# Tuning a helical minibinder against PncC

The target is PncC, a nicotinamide-nucleotide amidohydrolase from Microbulbifer. The site is a surface of helices and loops on which small and nonpolar residues are bordered by charged ones. The binder is a helical protein of 74 residues.

Target sequence: MVDHGEITMLAQKLGEELGKRHWFATSAESCTGGAIAAAITTISGASNWFDGSIVSYADRIKHSVLGVDVKDLKQFGAVSEPVARQMACGVLAMMDANLSVAVSGIAGPNGGTEEKPVGTVWIAWAHAEGQEPVQIDARCFHFQGDRATVQAQAVVEAIKGMLAILDDHPV

Starting binder sequence: MIELMELIARFFQSVRGKKTSDGMEEVVKETKKEAEEVLKKIDDESLPVAIEKLKKALKIVDERIEEQRRREAQ

Modelled complex:
């Protein structure tokens, strides 16, 4: 069962911290299917810090909308550090945002391999200010549980990572 | 492609930091120069997508510059 209370609390905090800084956040979602955007849009006043997200489920969309290199999709697969980093950078640019998160993973019940079992999720975060280089970080998670539980855990960790970046940029 | 997406992200942020249409136009000019070098590195398969994204970004900022000029004319 998904703990909506925690997700709502994190989304509320995210909006408060973005609002203080006049920052906009966005997401590029694959395995979460739009669940990050859904969590964000339950918060009253979200339009003051969120414009939209890209659900880039198919590889073609990762390339055509977010600018993920086709060679990296072929070489590393969609669930990989290079692809997640490119998704985060791409959606940051496309949405003209200050902060982005990208999620690409294997929620199951099928699609896992020995090297990337079900529950493997790459999450990347990007942020930019002015003319400074875009900063991008990525982490690989190995979540337990069924498809819905993997997706919910990915939403939680995606929002937590955005909050951690905001903590490094005090008002 | 990542270099182009990074350039576009910086482009939008740099434009936001400008208070005059002349300042915004300087950012556009610099971005076009940088984009020429980035596009040279992009393979033939990705190049149409890269050009499309750059064109859209430039159009968005051109519209912001035109709006800024109207405000300056008051």

All structures and binding effects described here are inferred by computation, not observed in an experiment.

At the outset, the binder's first helix lies across target Cys89, Gly90, Ala93 and Met94 and extends toward Asp96. Its third helix runs past the target segment from His63 to Lys71. Each mutant is built on, and compared with, the parent sequence, meaning the best design up to that point.

## 1. Arg16 to Gln

Replacing binder Arg16 with Gln is predicted to be damaging. In the parent sequence, this first-helix arginine forms a salt bridge with target Asp96 and a hydrogen bond to that residue's backbone. Gln16 makes no lasting contact with the target. Glutamine can donate hydrogen bonds, but it is shorter and uncharged, which probably makes it a poor partner for the aspartate. Arg16 stays.

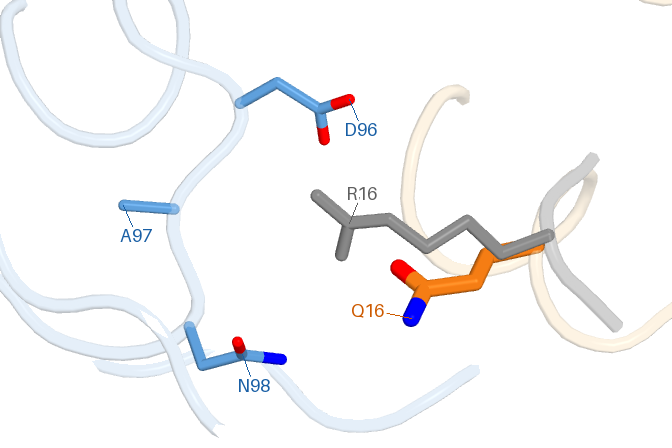
Binder Arg16 to Gln beside target Asp96, Ala97 and Asn98, with the old side chain in gray, the new one in orange and target residues in blue. In every panel, a dashed line is a polar contact in that particular model; the discussion ignores those that don't recur across predictions.

## 2. Ala9 to Pro

The calculation strongly disfavors changing binder Ala9 to Pro. The alanine sits in the middle of the first helix, against target Leu92 and Ala93. With proline there, no reliable bound arrangement emerges, so there are no new contacts to compare. Proline lacks the backbone NH needed within a helix, and its ring may also crowd a close approach to the target. The replacement is dropped.

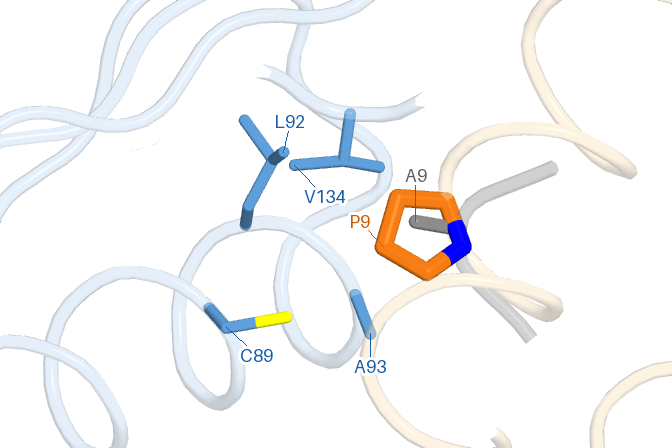
Binder Ala9 to Pro, with target Cys89, Leu92, Ala93 and Val134.

## 3. Glu25 to Lys and Asp44 to Pro

Changing binder Glu25 to Lys together with Asp44 to Pro is predicted to be advantageous. Neither position holds a steady contact with the target before or after, so the interface does not explain the gain.

Position 25 is in the second helix, and position 44 begins the third, where proline fits much more comfortably than in mid-helix. The pair also makes the binder less negative. Either effect could contribute, and the two replacements are not tested separately. Both enter the parent sequence.

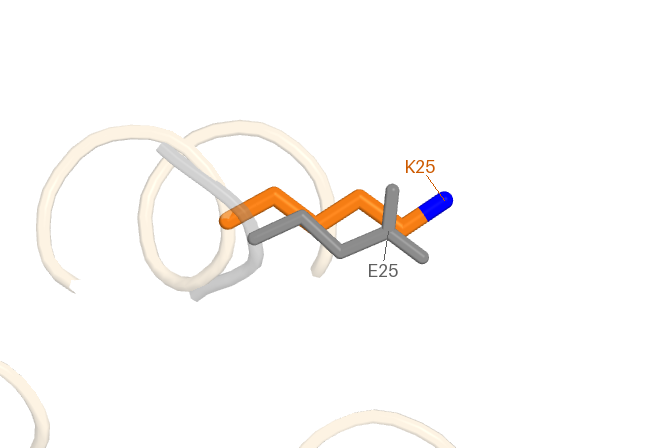
Binder Glu25 to Lys, with no target residue near enough to be drawn.

## 4. Ala9 to Val and Ser46 to Arg

This mutant combines binder Ala9 to Val with Ser46 to Arg, and it is predicted to be very damaging. Ala9 normally rests on target Leu92 and Ala93, while Ser46, in the third helix, only grazes target His63 and Asp69. The mutant cannot be placed on the target with confidence.

Branched valine may be too wide for the alanine's space, which would fit the proline result. Arginine is also far larger than serine, however, and could be responsible instead. Neither is kept.

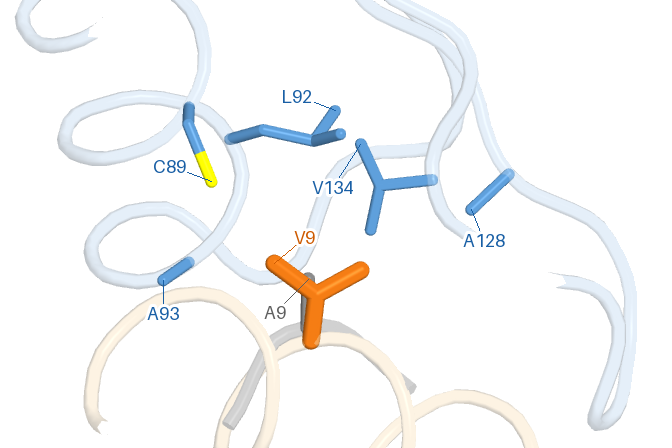
Binder Ala9 to Val, with target Cys89, Leu92, Ala93, Ala128 and Val134.

## 5. Arg10 to Ser and Arg64 to Ser

Replacing both binder Arg10 and Arg64 with Ser is heavily disfavored by the calculation. Arg10, in the first helix, brushes the target stretch from Gly130 to Val134, and Ser10 retains only faint contact with Glu132 and Val134. Arg64, in the third helix, forms a salt bridge with target Asp96 that serine cannot supply.

That lost bridge is the most visible explanation and echoes the first mutant. Still, two positive charges disappear together, so the cost cannot be assigned to Arg64 alone. Both arginines remain.

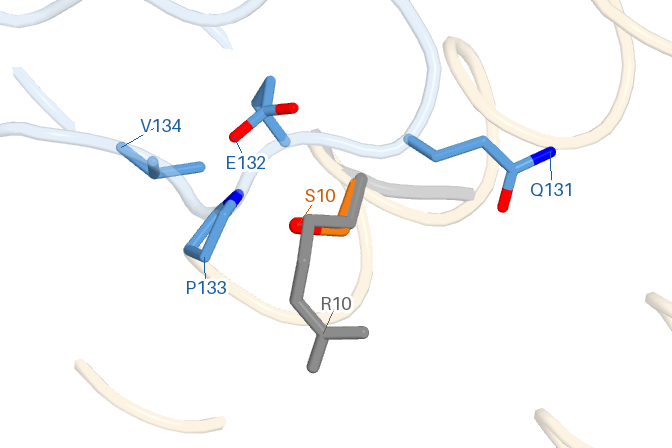
Binder Arg10 to Ser, with target Gln131, Glu132, Pro133 and Val134.

## 6. Arg16 to His and Val49 to Ala

Binder Arg16 to His, paired with Val49 to Ala, is predicted to be severely damaging. In the parent sequence, Arg16 engages target Asp96, and Val49 of the third helix lies against target His63 and Ser64. The mutant has no dependable modelled binding position.

Histidine is shorter than arginine and mostly neutral at physiological pH, while alanine offers less packing surface than valine. Weakening both contact helices at once could account for the result. The parent sequence is unchanged.

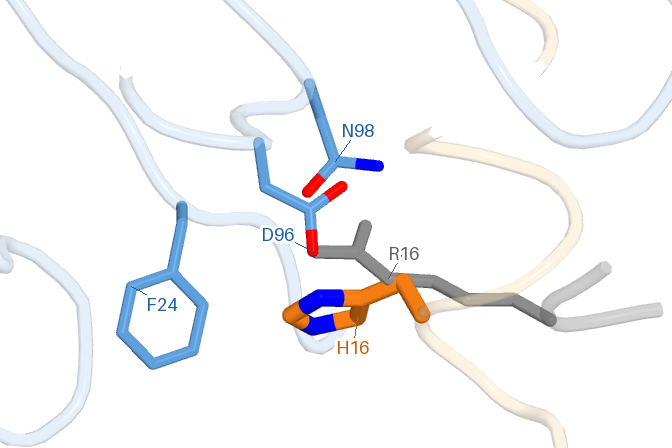
Binder Arg16 to His, with target Phe24, Asp96 and Asn98.

## 7. Gln13 to Gly and Ser46 to Thr

The calculation strongly disfavors binder Gln13 to Gly combined with Ser46 to Thr. Gln13, in the first helix, hydrogen bonds to the backbone of target Ala97 and packs against Ala128 and Gly130. Glycine leaves only a marginal contact with Gly130. Thr46 skims target His63 and gives up the serine's slight contact with Asp69.

Binder Met1, Met5 and Glu6 also lose packing against target Asp69, Cys89 and Val134, respectively. Glycine may loosen the first helix as well as removing a side chain, though threonine could share the blame. Both replacements are discarded.

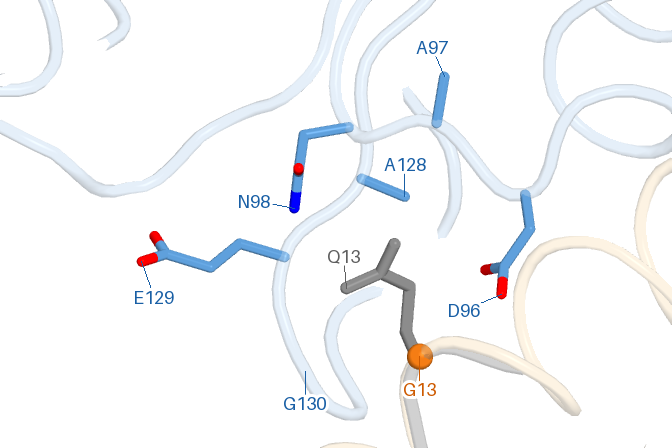
Binder Gln13 to Gly, with target Asp96 to Asn98 and Ala128 to Gly130.

## 8. Ile2 to Ser and Gln13 to Asn

Changing binder Ile2 to Ser and Gln13 to Asn is predicted to be tolerated, with little net change. Near the start of the first helix, Ile2 packs on target Gln86 and Cys89. Ser2 keeps Gln86 and trades Cys89 for hydrogen bonds with target Gly67 and Asp69. Asn13 still touches target Ala128 but bonds to the backbone of Gly130 instead of Ala97.

Elsewhere, binder Met5 exchanges target Cys89 for Leu66, and Ser46 gains a hydrogen bond to target His63, while Met1 and Glu45 lose some packing. These gains and losses appear to balance, and the parent sequence is retained.

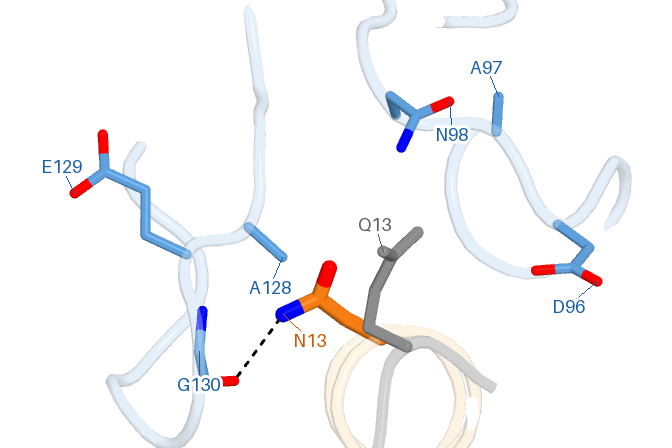
Binder Gln13 to Asn, with target Asp96 to Asn98 and Ala128 to Gly130.

## 9. Ser14 to Tyr and Lys53 to Leu

Binder Ser14 to Tyr together with Lys53 to Leu is predicted to be highly advantageous. In the first helix, Ser14 hardly reaches target Gly130 and Gln131, whereas the tyrosine ring packs against both. In the third, Lys53 hydrogen bonds to the backbone of target Ser64 and Val65 and lies on Val65 and Met94. Leu53 keeps only the Met94 contact.

Binder Ile8 now also reaches target Met94, and Phe12 reaches Ala93. A plausible reading is that a more complete nonpolar cluster outweighs the lost hydrogen bonds, although the tyrosine's share cannot be separated from the leucine's. Both are carried forward.

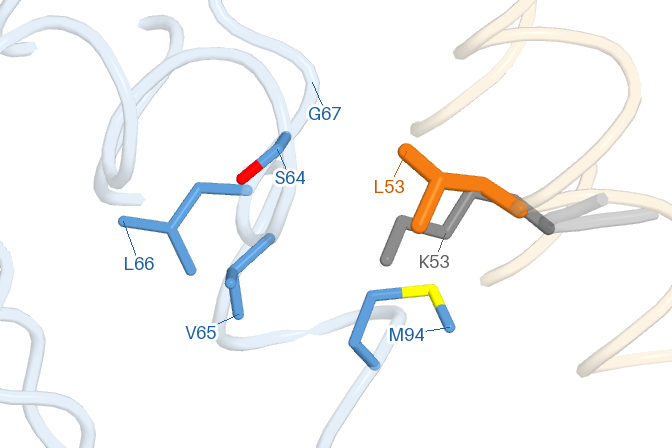
Binder Lys53 to Leu, with target Ser64, Val65, Leu66, Gly67 and Met94.

## 10. Leu53 to Val

Shortening binder Leu53 to Val is strongly disfavored by the calculation. Valine still touches target Met94, but binder Ile8 no longer does. Further along the interface, binder Glu45 loses a salt bridge to target Lys74, and Ser46 loses a hydrogen bond to target Asp69, both present in the current parent sequence.

Nonpolar character alone is evidently not enough. Leucine's extra reach and better fit to a helix may help seat the surrounding residues. Leu53 stays.

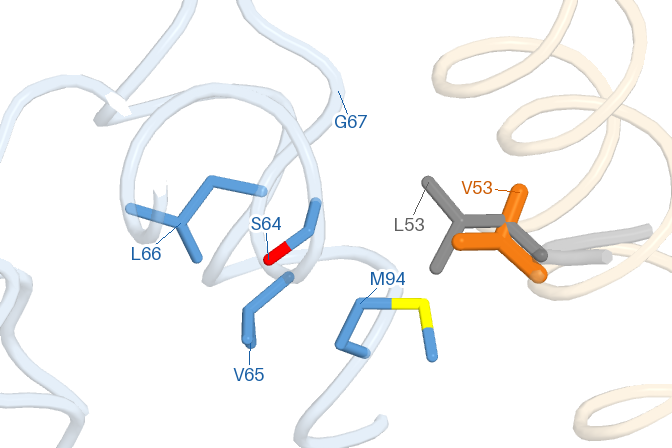
Binder Leu53 to Val, with target Ser64, Val65, Leu66, Gly67 and Met94.

## 11. Met5 to Phe

Exchanging binder Met5 for Phe is predicted to be very damaging. This first-helix methionine lies on target Cys89, Gly90 and Met94. Phenylalanine keeps those contacts and adds Leu66, Gly67 and Ala93, but its neighbors lose out: binder Met1 leaves target Asp69, Glu6 leaves Cys89, and Phe12 leaves Ala93.

The rigid ring probably props the helix away from a surface that flexible methionine can follow. A side chain can touch more of the target and still worsen the overall fit. Met5 is retained.

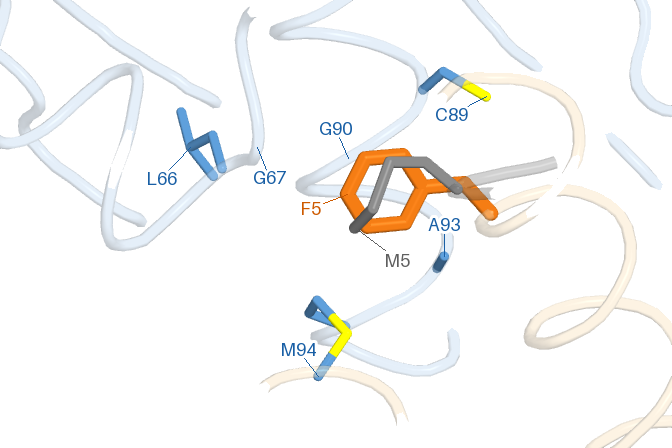
Binder Met5 to Phe, with target Leu66, Gly67, Cys89, Gly90, Ala93 and Met94.

## 12. Tyr14 to Arg and Leu53 to Tyr

The calculation disfavors binder Tyr14 to Arg with Leu53 to Tyr by a wide margin. Arg14 only grazes target Gln131, giving up the ring's packing there and on Gly130. Tyr53 retains target Met94, packs along Val65 to Gly67, and hydrogen bonds to the backbone from Ser64 to Gly67.

Binder Met5 and Ala9 gain contacts with target Ala93 and Leu92. However, the Ile8 and Phe12 contacts that arrived with mutant 9 disappear, as does Glu45's packing on target Val70. Tyr53 may be too bulky for the cluster, or losing Tyr14 may be the main cost. Neither replacement is adopted.

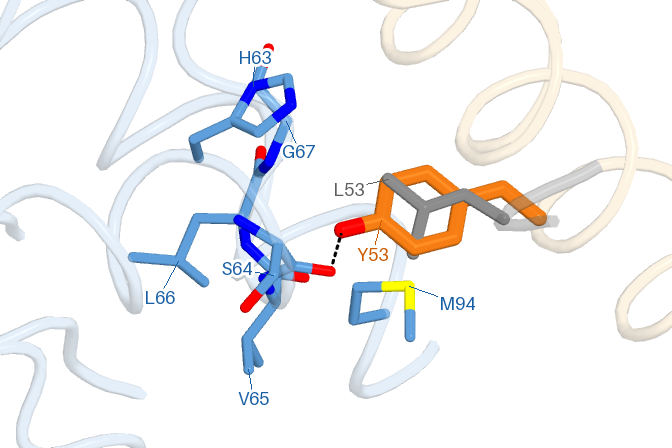
Binder Leu53 to Tyr, with target His63 to Gly67 and Met94.

## 13. Met5 to Phe and Ser46 to His

Combining binder Met5 to Phe with Ser46 to His is predicted to be highly damaging. Phe5 spreads over the same enlarged patch as before, while binder Met1, Glu6 and Ala9 lose contacts with target Asp69, Cys89 and Ala93. His46 preserves the serine's hydrogen bond to target Asp69, adds packing on Asp69 and Val70, and bonds to the Val70 backbone.

Phe5 is already strongly disfavored alone, so this mutant says little about histidine beyond its failure to compensate. Both are left out.

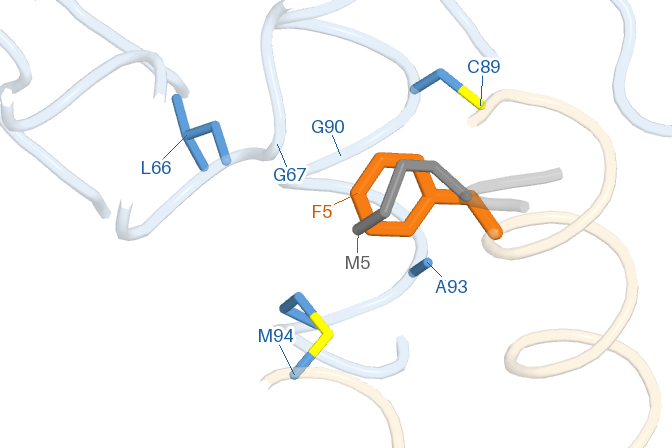
Binder Met5 to Phe in the mutant also carrying Ser46 to His, with target Leu66, Gly67, Cys89, Gly90, Ala93 and Met94.

## 14. Ser46 to Asn

Replacing binder Ser46 with Asn is favored by the calculation. Like serine, asparagine hydrogen bonds to target Asp69. It also bonds to the backbone of Val70 and packs against His63 and Asp69.

The amide reaches a little farther than a hydroxyl and offers both a donor and an acceptor, which seems to suit this polar edge of the site. As the only replacement, it can take credit for the gain. Asn46 joins the parent sequence.

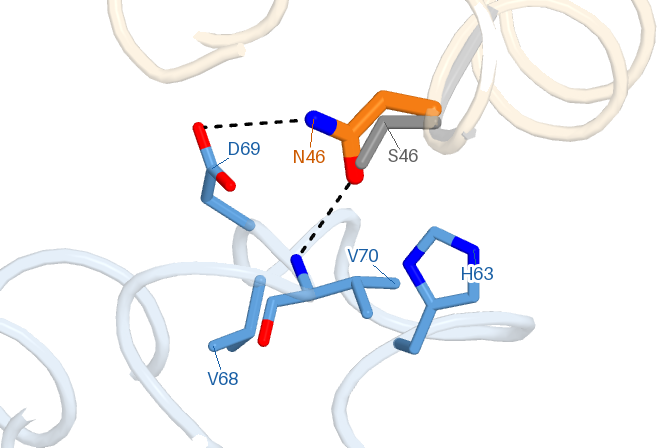
Binder Ser46 to Asn, with target His63, Val68, Asp69 and Val70.

## 15. Gln13 to Met

Binder Gln13 to Met is predicted to be tolerated, leaving the design about level with the parent sequence. Methionine gives up the hydrogen bond to the backbone of target Ala97, keeps the packing on Ala128 and adds Glu129.

Taken with the asparagine and glycine mutants, this suggests that a helix-compatible side chain reaching Ala128 matters more than that particular bond. With no clear gain, Gln13 stays.

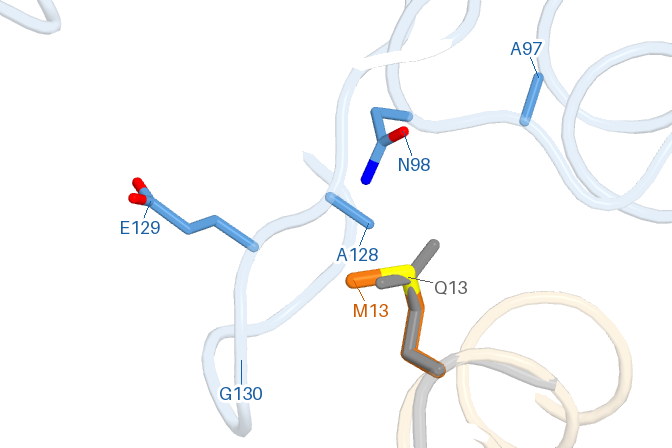
Binder Gln13 to Met, with target Ala97, Asn98, Ala128, Glu129 and Gly130.

## 16. Arg16 to Lys and Glu45 to Ser

Changing binder Arg16 to Lys and Glu45 to Ser makes little difference in the calculation. Lys16 maintains the salt bridge to target Asp96, though without arginine's packing and backbone hydrogen bond. In the third helix, Ser45 loses the glutamate's bridge to target Lys74 and only brushes His63, Val70 and Lys71. Binder Gln13 also loses its bond to target Ala97.

Compared with the glutamine and histidine mutants, this points to a long, positive side chain as the key feature at position 16. The parent sequence is kept.

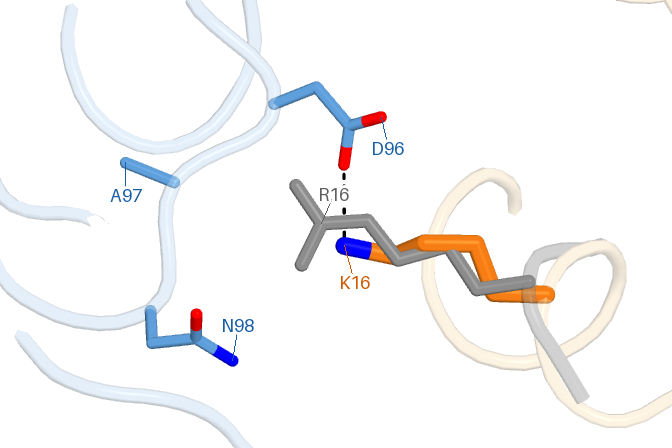
Binder Arg16 to Lys, with target Asp96, Ala97 and Asn98.

## The resulting design

The best design is mutant 14, which carries Ser14 to Tyr, Glu25 to Lys, Asp44 to Pro, Ser46 to Asn and Lys53 to Leu. The calculation strongly favors it over the starting binder and models its interface with confidence.

Final binder sequence: MIELMELIARFFQYVRGKKTSDGMKEVVKETKKEAEEVLKKIDPENLPVAIELLKKALKIVDERIEEQRRREAQ

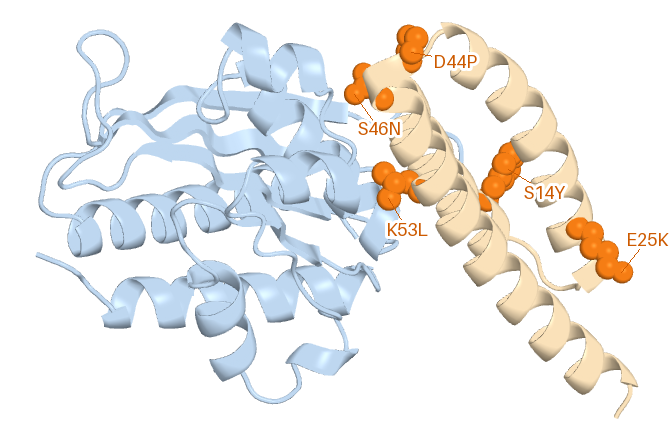
The whole final complex, with the target in pale blue, the binder in pale orange and side chains that differ from the start as orange spheres.

## What this target wants from a binder

The predictions favor closely fitted nonpolar packing over target Gly90, Ala93 and Met94, supplied by binder Met5, Ile8, Ala9, Phe12 and Leu53. Size appears to matter throughout this center: flexible methionine at 5, small alanine at 9 and leucine at 53. Tyr14, favored together with Leu53, extends the packing to target Gln131.

Around that center, the predictions favor positive side chains facing target Asp96, with Arg or Lys at binder position 16 and probably Arg at 64. Asparagine at binder position 46 suits target Asp69 and the Val70 backbone. Binder positions 2, 13 and 45 appear more forgiving, and the favored Lys25 and Pro44 pair makes no steady target contact.

The replacements to avoid are Phe at 5, Pro at 9, Gln at 16 and Val at 53, each disfavored alone. Val at 9, Gly at 13, His at 16 and Tyr at 53 are suspect, though they appear only in pairs. Above all, the predictions favor added contacts that leave the neighboring packing intact.